# A helical minibinder against an actinomycete carrier domain

The target was a carrier domain-containing protein from Actinomycetes, possibly a single domain of it: MSVTPQDAAATVMPSLDELRGVVAEILDADAADVTDDADFMADLEVDSLMALEVVVVLEKRFGVKFSESELRQVTSLRQAHQLLDRKIPAL

The starting design was a 90-residue minibinder: SEDAFRKFVEKFNFFREPLMEFFSATLQLKRIKSEEARRFLREAQGIRNLLRELFAEEELSPEKMEEIKAKIEDFAARAKKFLAEERARQ

The predicted pose of the binder on its target:
């Protein structure tokens, strides 16, 4: 099977596990450590550049743009997933 | 603090588009197992270190921001060309 899931993930809302994989790759972390409610900065030692990277990569991959107030919400995997759910158009 | 967050947002907005291409290219490069991709990733790490230092600073340094933006744009252009060539080989 040579088809990658990238094309499907780029145009539709990701599952929490799909988002976990993306975030873990960005943070250069084990997916098992990126638990649903782990705080990126407090629990995973994410600095401001890494937090920016999560935001920018999610914006590009899912075709969304986060407002200033929404940037404050990208603090955990679950929070990022909920934010995307609010911003990605339904199909 | 609110002032620190506002300065973060200002730097973020300045770099938003260049970083979109930079980080996207970096993630794609991680999936390629070749020495050339590894050289790109080492260069990207150098740029990330400069960005990390810049984003840790409270003060805005416009000259430093422009210098780093130029490095990002040059990297992104070269990496996109390499990635396009890799896709053509696939």
């Amino acid at each position: 099977m040579s088809v990658t899931p990238q094309d499907a993930a780029a145009t539709v809302m990701p599952s929490l596990d799909e988002l976990r994989g993306v975030v873990a790759e960005i943070l250069d972390a084990d997916a098992a450590d990126v638990t649903d409610d782990a705080d990126f900065m407090a629990d995973l030692e994410v600095d401001s550049l890494m937090a920016l990277e999560v935001v920018v990569v999610l914006e590009k991959r899912f075709g969304v743009k986060f407002s200033e107030s929404e940037l404050r919400q990208v603090t955990s995997l679950r929070q990022a997933h909920q934010l995307l759910d609010r911003k990605i158009p339904a199909l | 603090s609110e002032d620190a967050f506002r300065k973060f947002v200002e730097k973020f907005n300045f770099f938003r588009e260049p970083l979109m291409e930079f980080f996207s290219a970096t993630l794609q490069l991680k999936r390629i197992k070749s020495e050339e991709a590894r050289r790109f990733l080492r260069e990207a790490q150098g740029i990330r270190n400069l960005l990390r230092e810049l984003f840790a600073e409270e003060e805005l340094s416009p000259e430093k921001m422009e210098e780093i933006k130029a490095k990002i744009e040059d990297f992104a252009a070269r990496a996109k060309k390499f990635l396009a060539e890799e896709r053509a080989r696939q």

The site was mostly helical. Target residues L49, L52, V55, V56, V57 and L71 formed a hydrophobic surface, bordered by acidic E25, D47, E53, E59 and E68 and basic K60, R61, K65 and R72. Binder helix 1 covered most of it, while helix 2 met the target around D47, L49, L52 and E53.

All structures and outcomes here were computed, and none was checked by experiment. Each design was built on the running best, initially the starting design, and compared with it. Swaps always name binder residues.

## The start of helix 1

The first design carried D3K, reversing the charge of a residue with no lasting hold on the target. It was neither a better nor a poorer predicted binder, and was not kept. K3 also stayed free of the target, which probably explains why its charge mattered little.

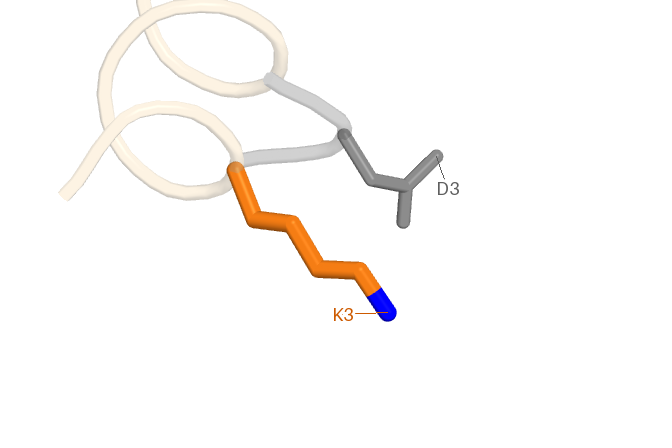
D3K, with the old side chain gray and the new one orange; target residues, blue in other close-ups, are too distant to appear. Dashes in these pictures mark polar contacts in a single prediction; the text counts only contacts that most of the models share.

Next door, E2K replaced a glutamate that formed a salt bridge with target R72. The result was a comparable predicted binder, so E2 stayed. The lysine found no regular partner, suggesting that this peripheral bridge was dispensable, as solvent-exposed ion pairs often are.

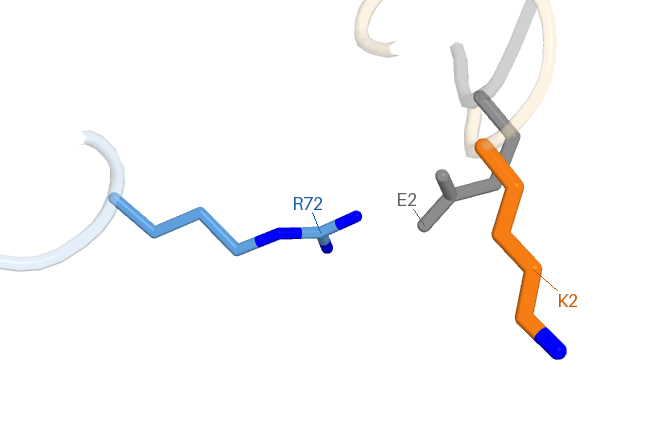
E2K beside target R72.

## The middle of the interface

S24E/R31H changed two residues farther along helix 1. S24 had rested against target K60, while R31 had paired with target E25 but sat near the positive charge of target R61. This was a better predicted binder and became the running best. E24 kept the K60 contact and bridged to R61, and H31 hydrogen-bonded to E25. Added attraction and reduced repulsion near R61 may both have helped, though this design could not separate them.

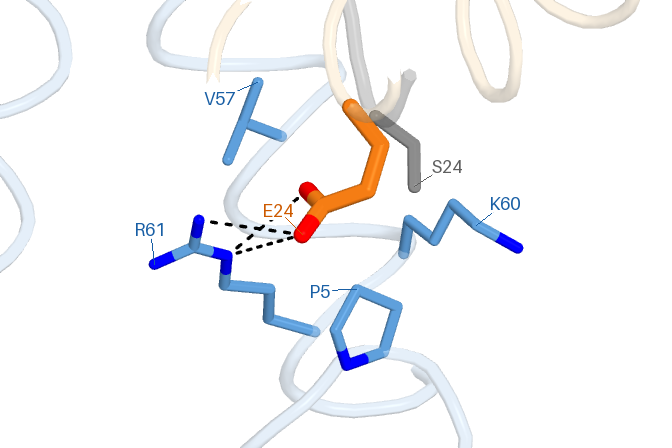
S24E with target V57, K60 and R61.

In R16H/F23R, both old residues were well connected. R16 had bridged to target E59, leaned on K65 and hydrogen-bonded to the F66 backbone; F23 had covered target L52, E53, V56 and V57. A far poorer predicted binder resulted, and both swaps were dropped. H16 touched V56 and hydrogen-bonded to E59, while R23 reached target I26 and V57 and paired with E53. Losing arginine's reach at one position and putting charge on a hydrophobic patch at the other were both plausible costs.

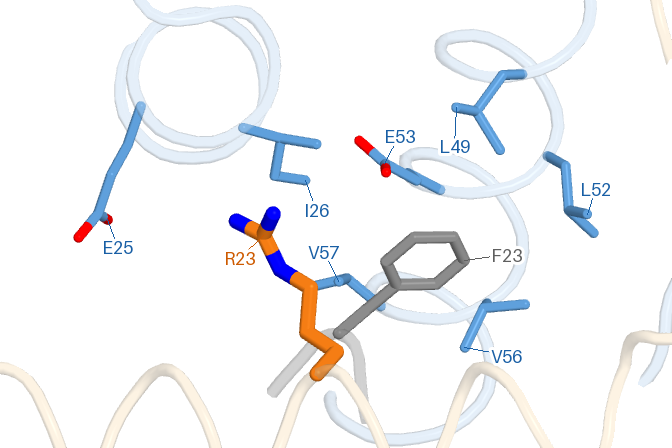
F23R among target I26, L52, E53, V56 and V57.

On helix 2, R48H replaced an arginine that lay against target L49 and formed a salt bridge with E53. It made a poorer predicted binder. Histidine only grazed those residues, probably being too short and too weakly charged to hold the glutamate.

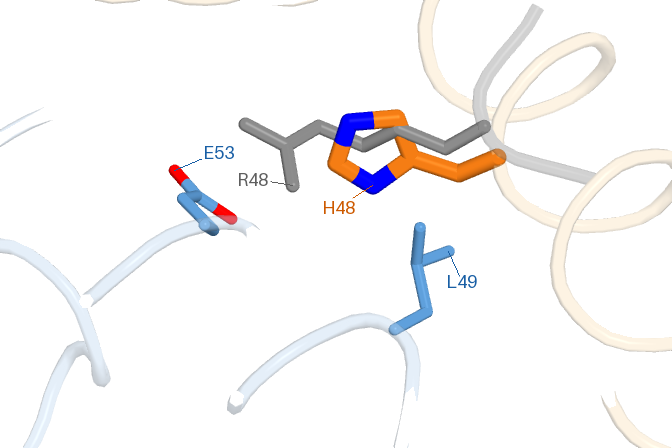
R48H facing target L49 and E53.

F23L removed the helix 1 ring that covered target L52, E53, V56 and V57. This design was a poorer predicted binder than the running best. Leucine retained E53 and V57 but lost L52 and V56, suggesting that the position needed breadth as well as hydrophobicity.

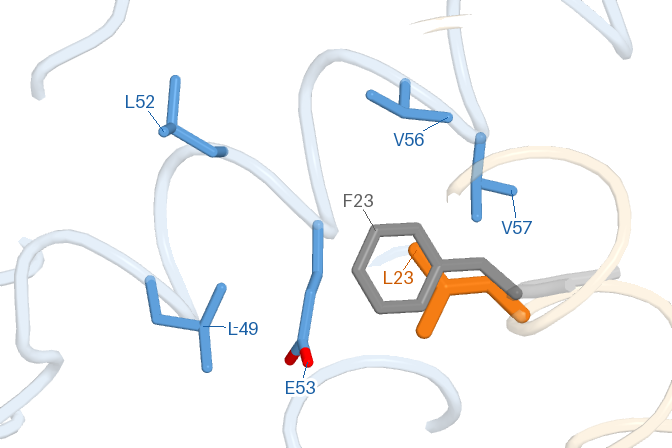
F23L with target L49, L52, E53, V56 and V57.

## The hydrophobic patch around target L52

F8L/F12A shrank two helix 1 aromatics. F8 had only brushed target S48 and L52, whereas F12 had nestled against target L52, V55, V56 and L71. Together the swaps gave a poorer predicted binder. L8 settled against S48, and A12 kept only L52. The lost packing at position 12 was the likelier cause, although neither swap was tested alone.

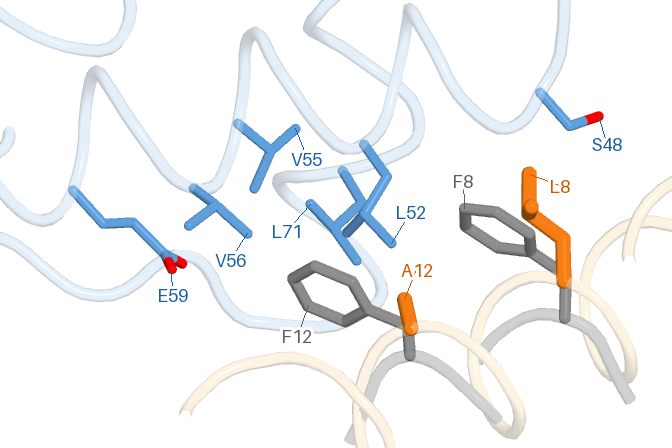
F8L/F12A with target S48, L52, V55, V56 and L71.

F12W enlarged the ring that sat against target L52, V55, V56 and L71. The design was a poorer predicted binder, so F12 remained. Tryptophan touched the same residues, leaving no clear explanation in its own contacts. Binder R16 and R48 lost their packing against target K65 and L49, respectively, so the bulk may have shifted the fit.

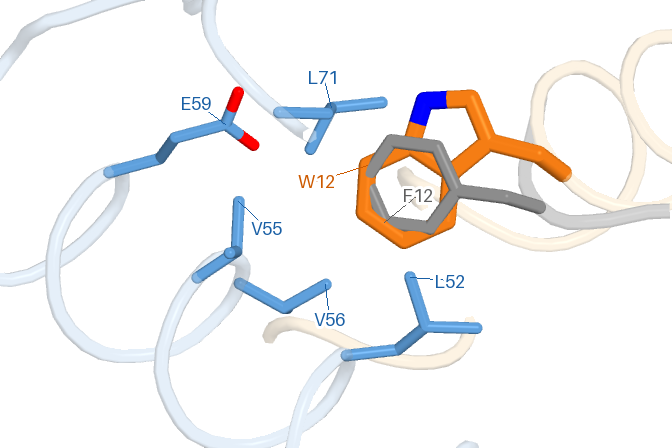
F12W against target L52, V55, V56, E59 and L71.

## The charged border

E24V replaced the glutamate that touched target K60 and paired with R61. It yielded a poorer predicted binder. Valine lost the salt bridge and scarcely reached K60, which supported a useful role for an acidic side chain beside these basic residues.

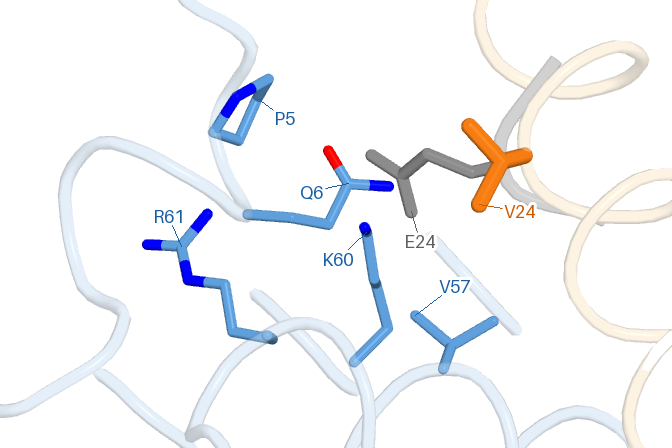
E24V near target V57, K60 and R61.

R16I/F23Y altered the arginine that engaged target E59, K65 and F66, along with the ring over target L52, E53, V56 and V57. The pair produced a much poorer predicted binder. I16 touched only V56, and Y23 engaged only E53, through packing and a hydrogen bond. Binder F12 and M20 also slipped off target V56. Polar and hydrophobic losses probably both counted, in unknown proportions.

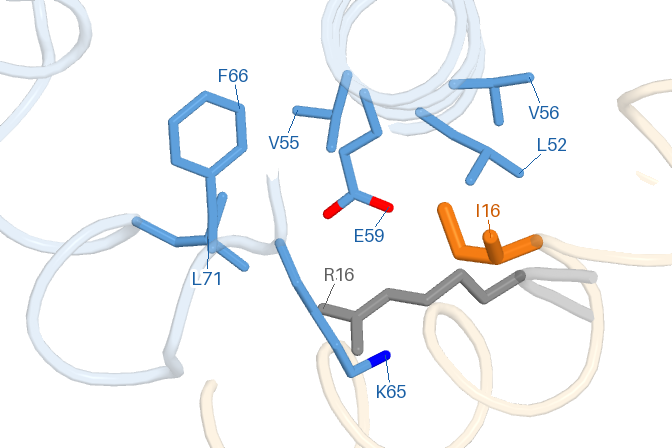
R16I with target V56, E59, K65 and F66.

R48K exchanged one basic residue for another where helix 2 met target L49 and E53. As a predicted binder it was about level with the running best, which kept R48. Lysine preserved both the packing and the salt bridge. Read alongside R48H, this suggested that a long, positive side chain was what mattered.

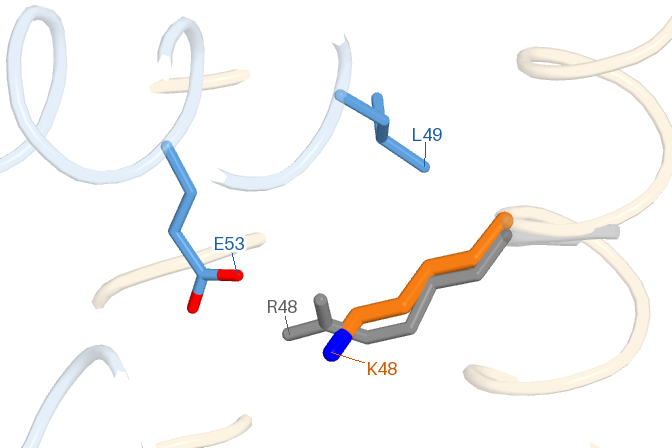
R48K beside target L49 and E53.

L27D put an acid in place of a helix 1 leucine that contacted target E25, I26 and V57. The outcome was a poorer predicted binder. Aspartate gave up that packing and sat near the negative E25, and binder H31 lost its hydrogen bond to the same residue. Repulsion likely compounded the loss of hydrophobic cover.

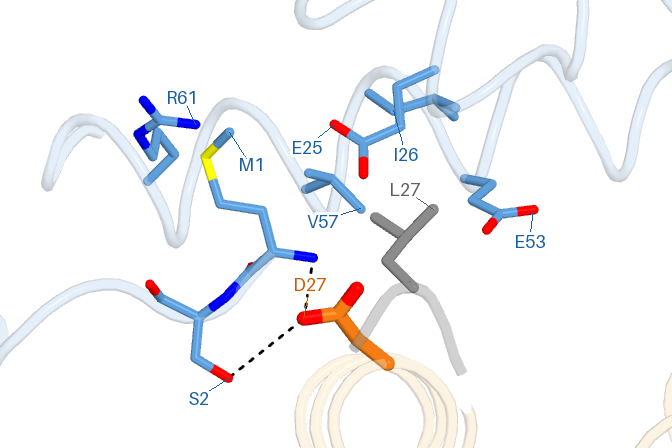
L27D with target E25, I26, V57 and R61.

E2D shortened the acid paired with target R72. It was an essentially unchanged predicted binder and was not carried forward. Aspartate maintained the bridge, but since breaking it had also made little difference, the position seemed tolerant.

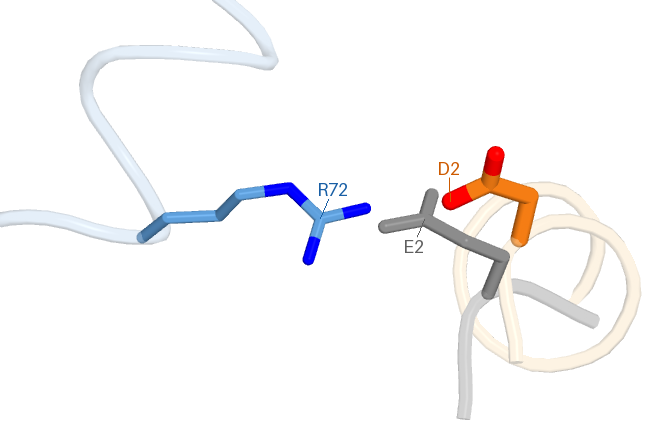
E2D next to target R72.

## Helix 1 along target L52 to K65

F12Y added a hydroxyl to the ring lying against target L52, V55, V56 and L71. This was a far better predicted binder and took over as the running best. Y12 held on to L52, V55 and L71, traded V56 for target E59, and hydrogen-bonded to E59 and K65. Binder F8 also settled onto target A51 and L52, although R16 lost its bond to the target F66 backbone. Tyrosine probably suited the boundary between hydrophobic and polar surface, supplying a ring and a polar tip without tryptophan's width.

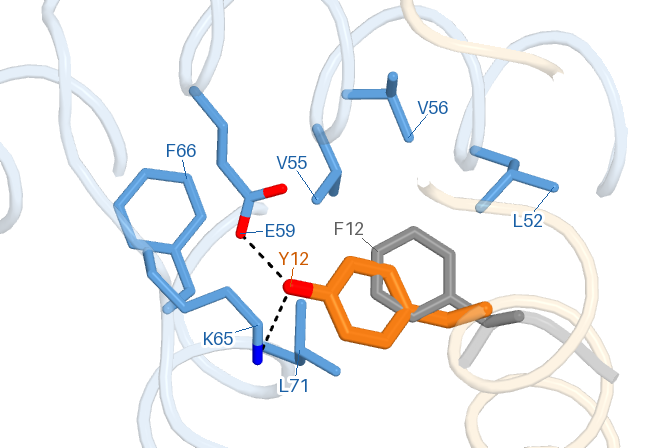
F12Y among target L52, V55, E59, K65 and L71.

In R16Y/M20R, the old arginine had paired with target E59 and lain along K65, and the methionine had touched target V56 and K60. The combination was a poorer predicted binder and was set aside. Y16 kept only K65. R20 preserved methionine's contacts but brought positive charge near K60. Either the missing salt bridge or the new repulsion could have been responsible.

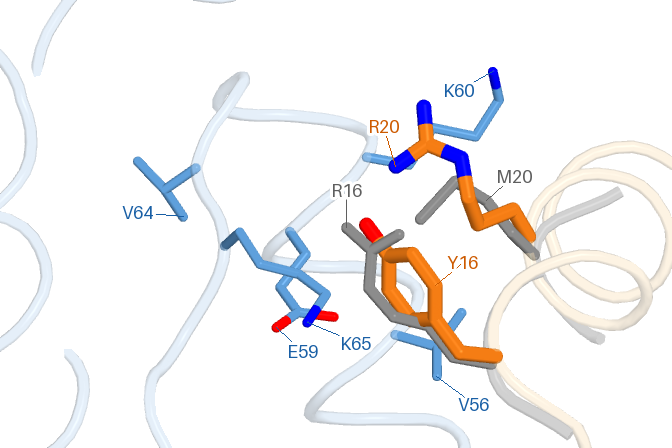
R16Y/M20R with target V56, E59, K60 and K65.

K11I replaced a lysine that only skimmed target S48. It proved a better predicted binder and became the running best. Isoleucine merely grazed target L52, so direct contact did not explain the gain. The effect may have been indirect: binder Y12 now touched target V56, and binder R6 bridged to target E68, albeit near the like-charged R72.

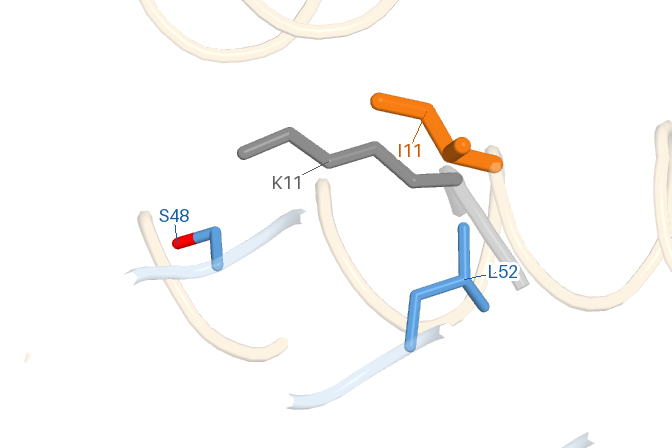
K11I near target S48 and L52.

F8W enlarged the ring resting on target A51 and L52. The design was a similar predicted binder, and F8 was retained. Tryptophan spread farther, onto target S48, V55 and L71, and hydrogen-bonded to the S48 backbone. Binder F5 lost L71, however, which may have offset the added contacts.

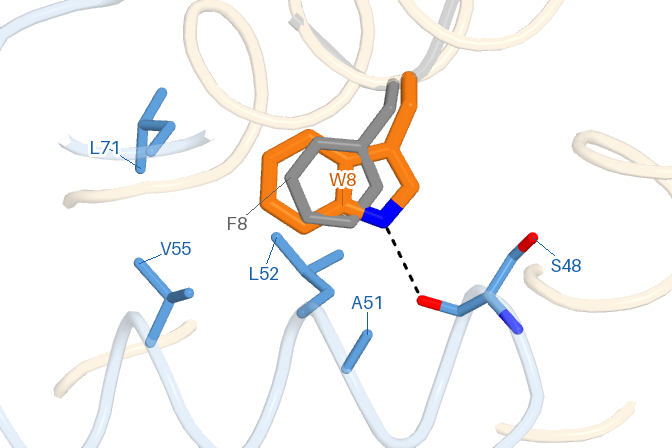
F8W with target S48, A51, L52, V55 and L71.

M20R/T26S changed the methionine against target V56 and K60 and a threonine just within reach of target E53. It was no better or poorer a predicted binder, so the running best stood. R20 again kept both contacts despite the charge on K60, and S26 had no consistent partner. This tolerance pointed to R16Y as the likelier liability in R16Y/M20R, though the backgrounds differed.

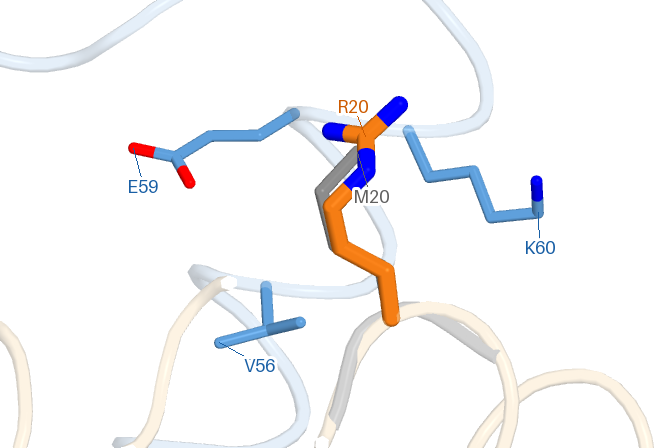
M20R beside target V56, E59 and K60.

## The whole interface

The best design overall carried K11I/F12Y/S24E/R31H and was a far better predicted binder than the start, with a confidently modelled interface: SEDAFRKFVEIYNFFREPLMEFFEATLQLKHIKSEEARRFLREAQGIRNLLRELFAEEELSPEKMEEIKAKIEDFAARAKKFLAEERARQ

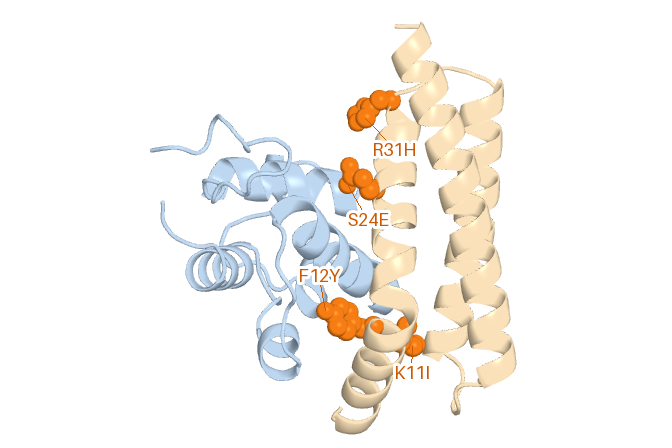
The final complex, with the target pale blue, the binder pale orange and the side chains changed by K11I/F12Y/S24E/R31H as orange spheres.

The predictions favored a hydrophobic center with matched charges around it. On the binder, that meant tyrosine at 12, spanning the target's L52 patch and E59; phenylalanine at 23, over target V56 and V57; and leucine at 27, against target I26 and V57. Around these, they favored glutamate at 24 for target R61, arginine or lysine at 48 for target E53, and probably arginine at 16 for target E59, although that position was only changed in pairs. Isoleucine was preferred to lysine at 11, while the separate value of H31 remained unknown.

Binder positions 2 and 3 tolerated charge reversal, and 8 and 20 accepted larger side chains without benefit. The predictions argued against shrinking the central aromatics, widening position 12 to tryptophan, placing an acid at 27 beside target E25, or giving up the salt bridges to target E53, R61 and probably E59.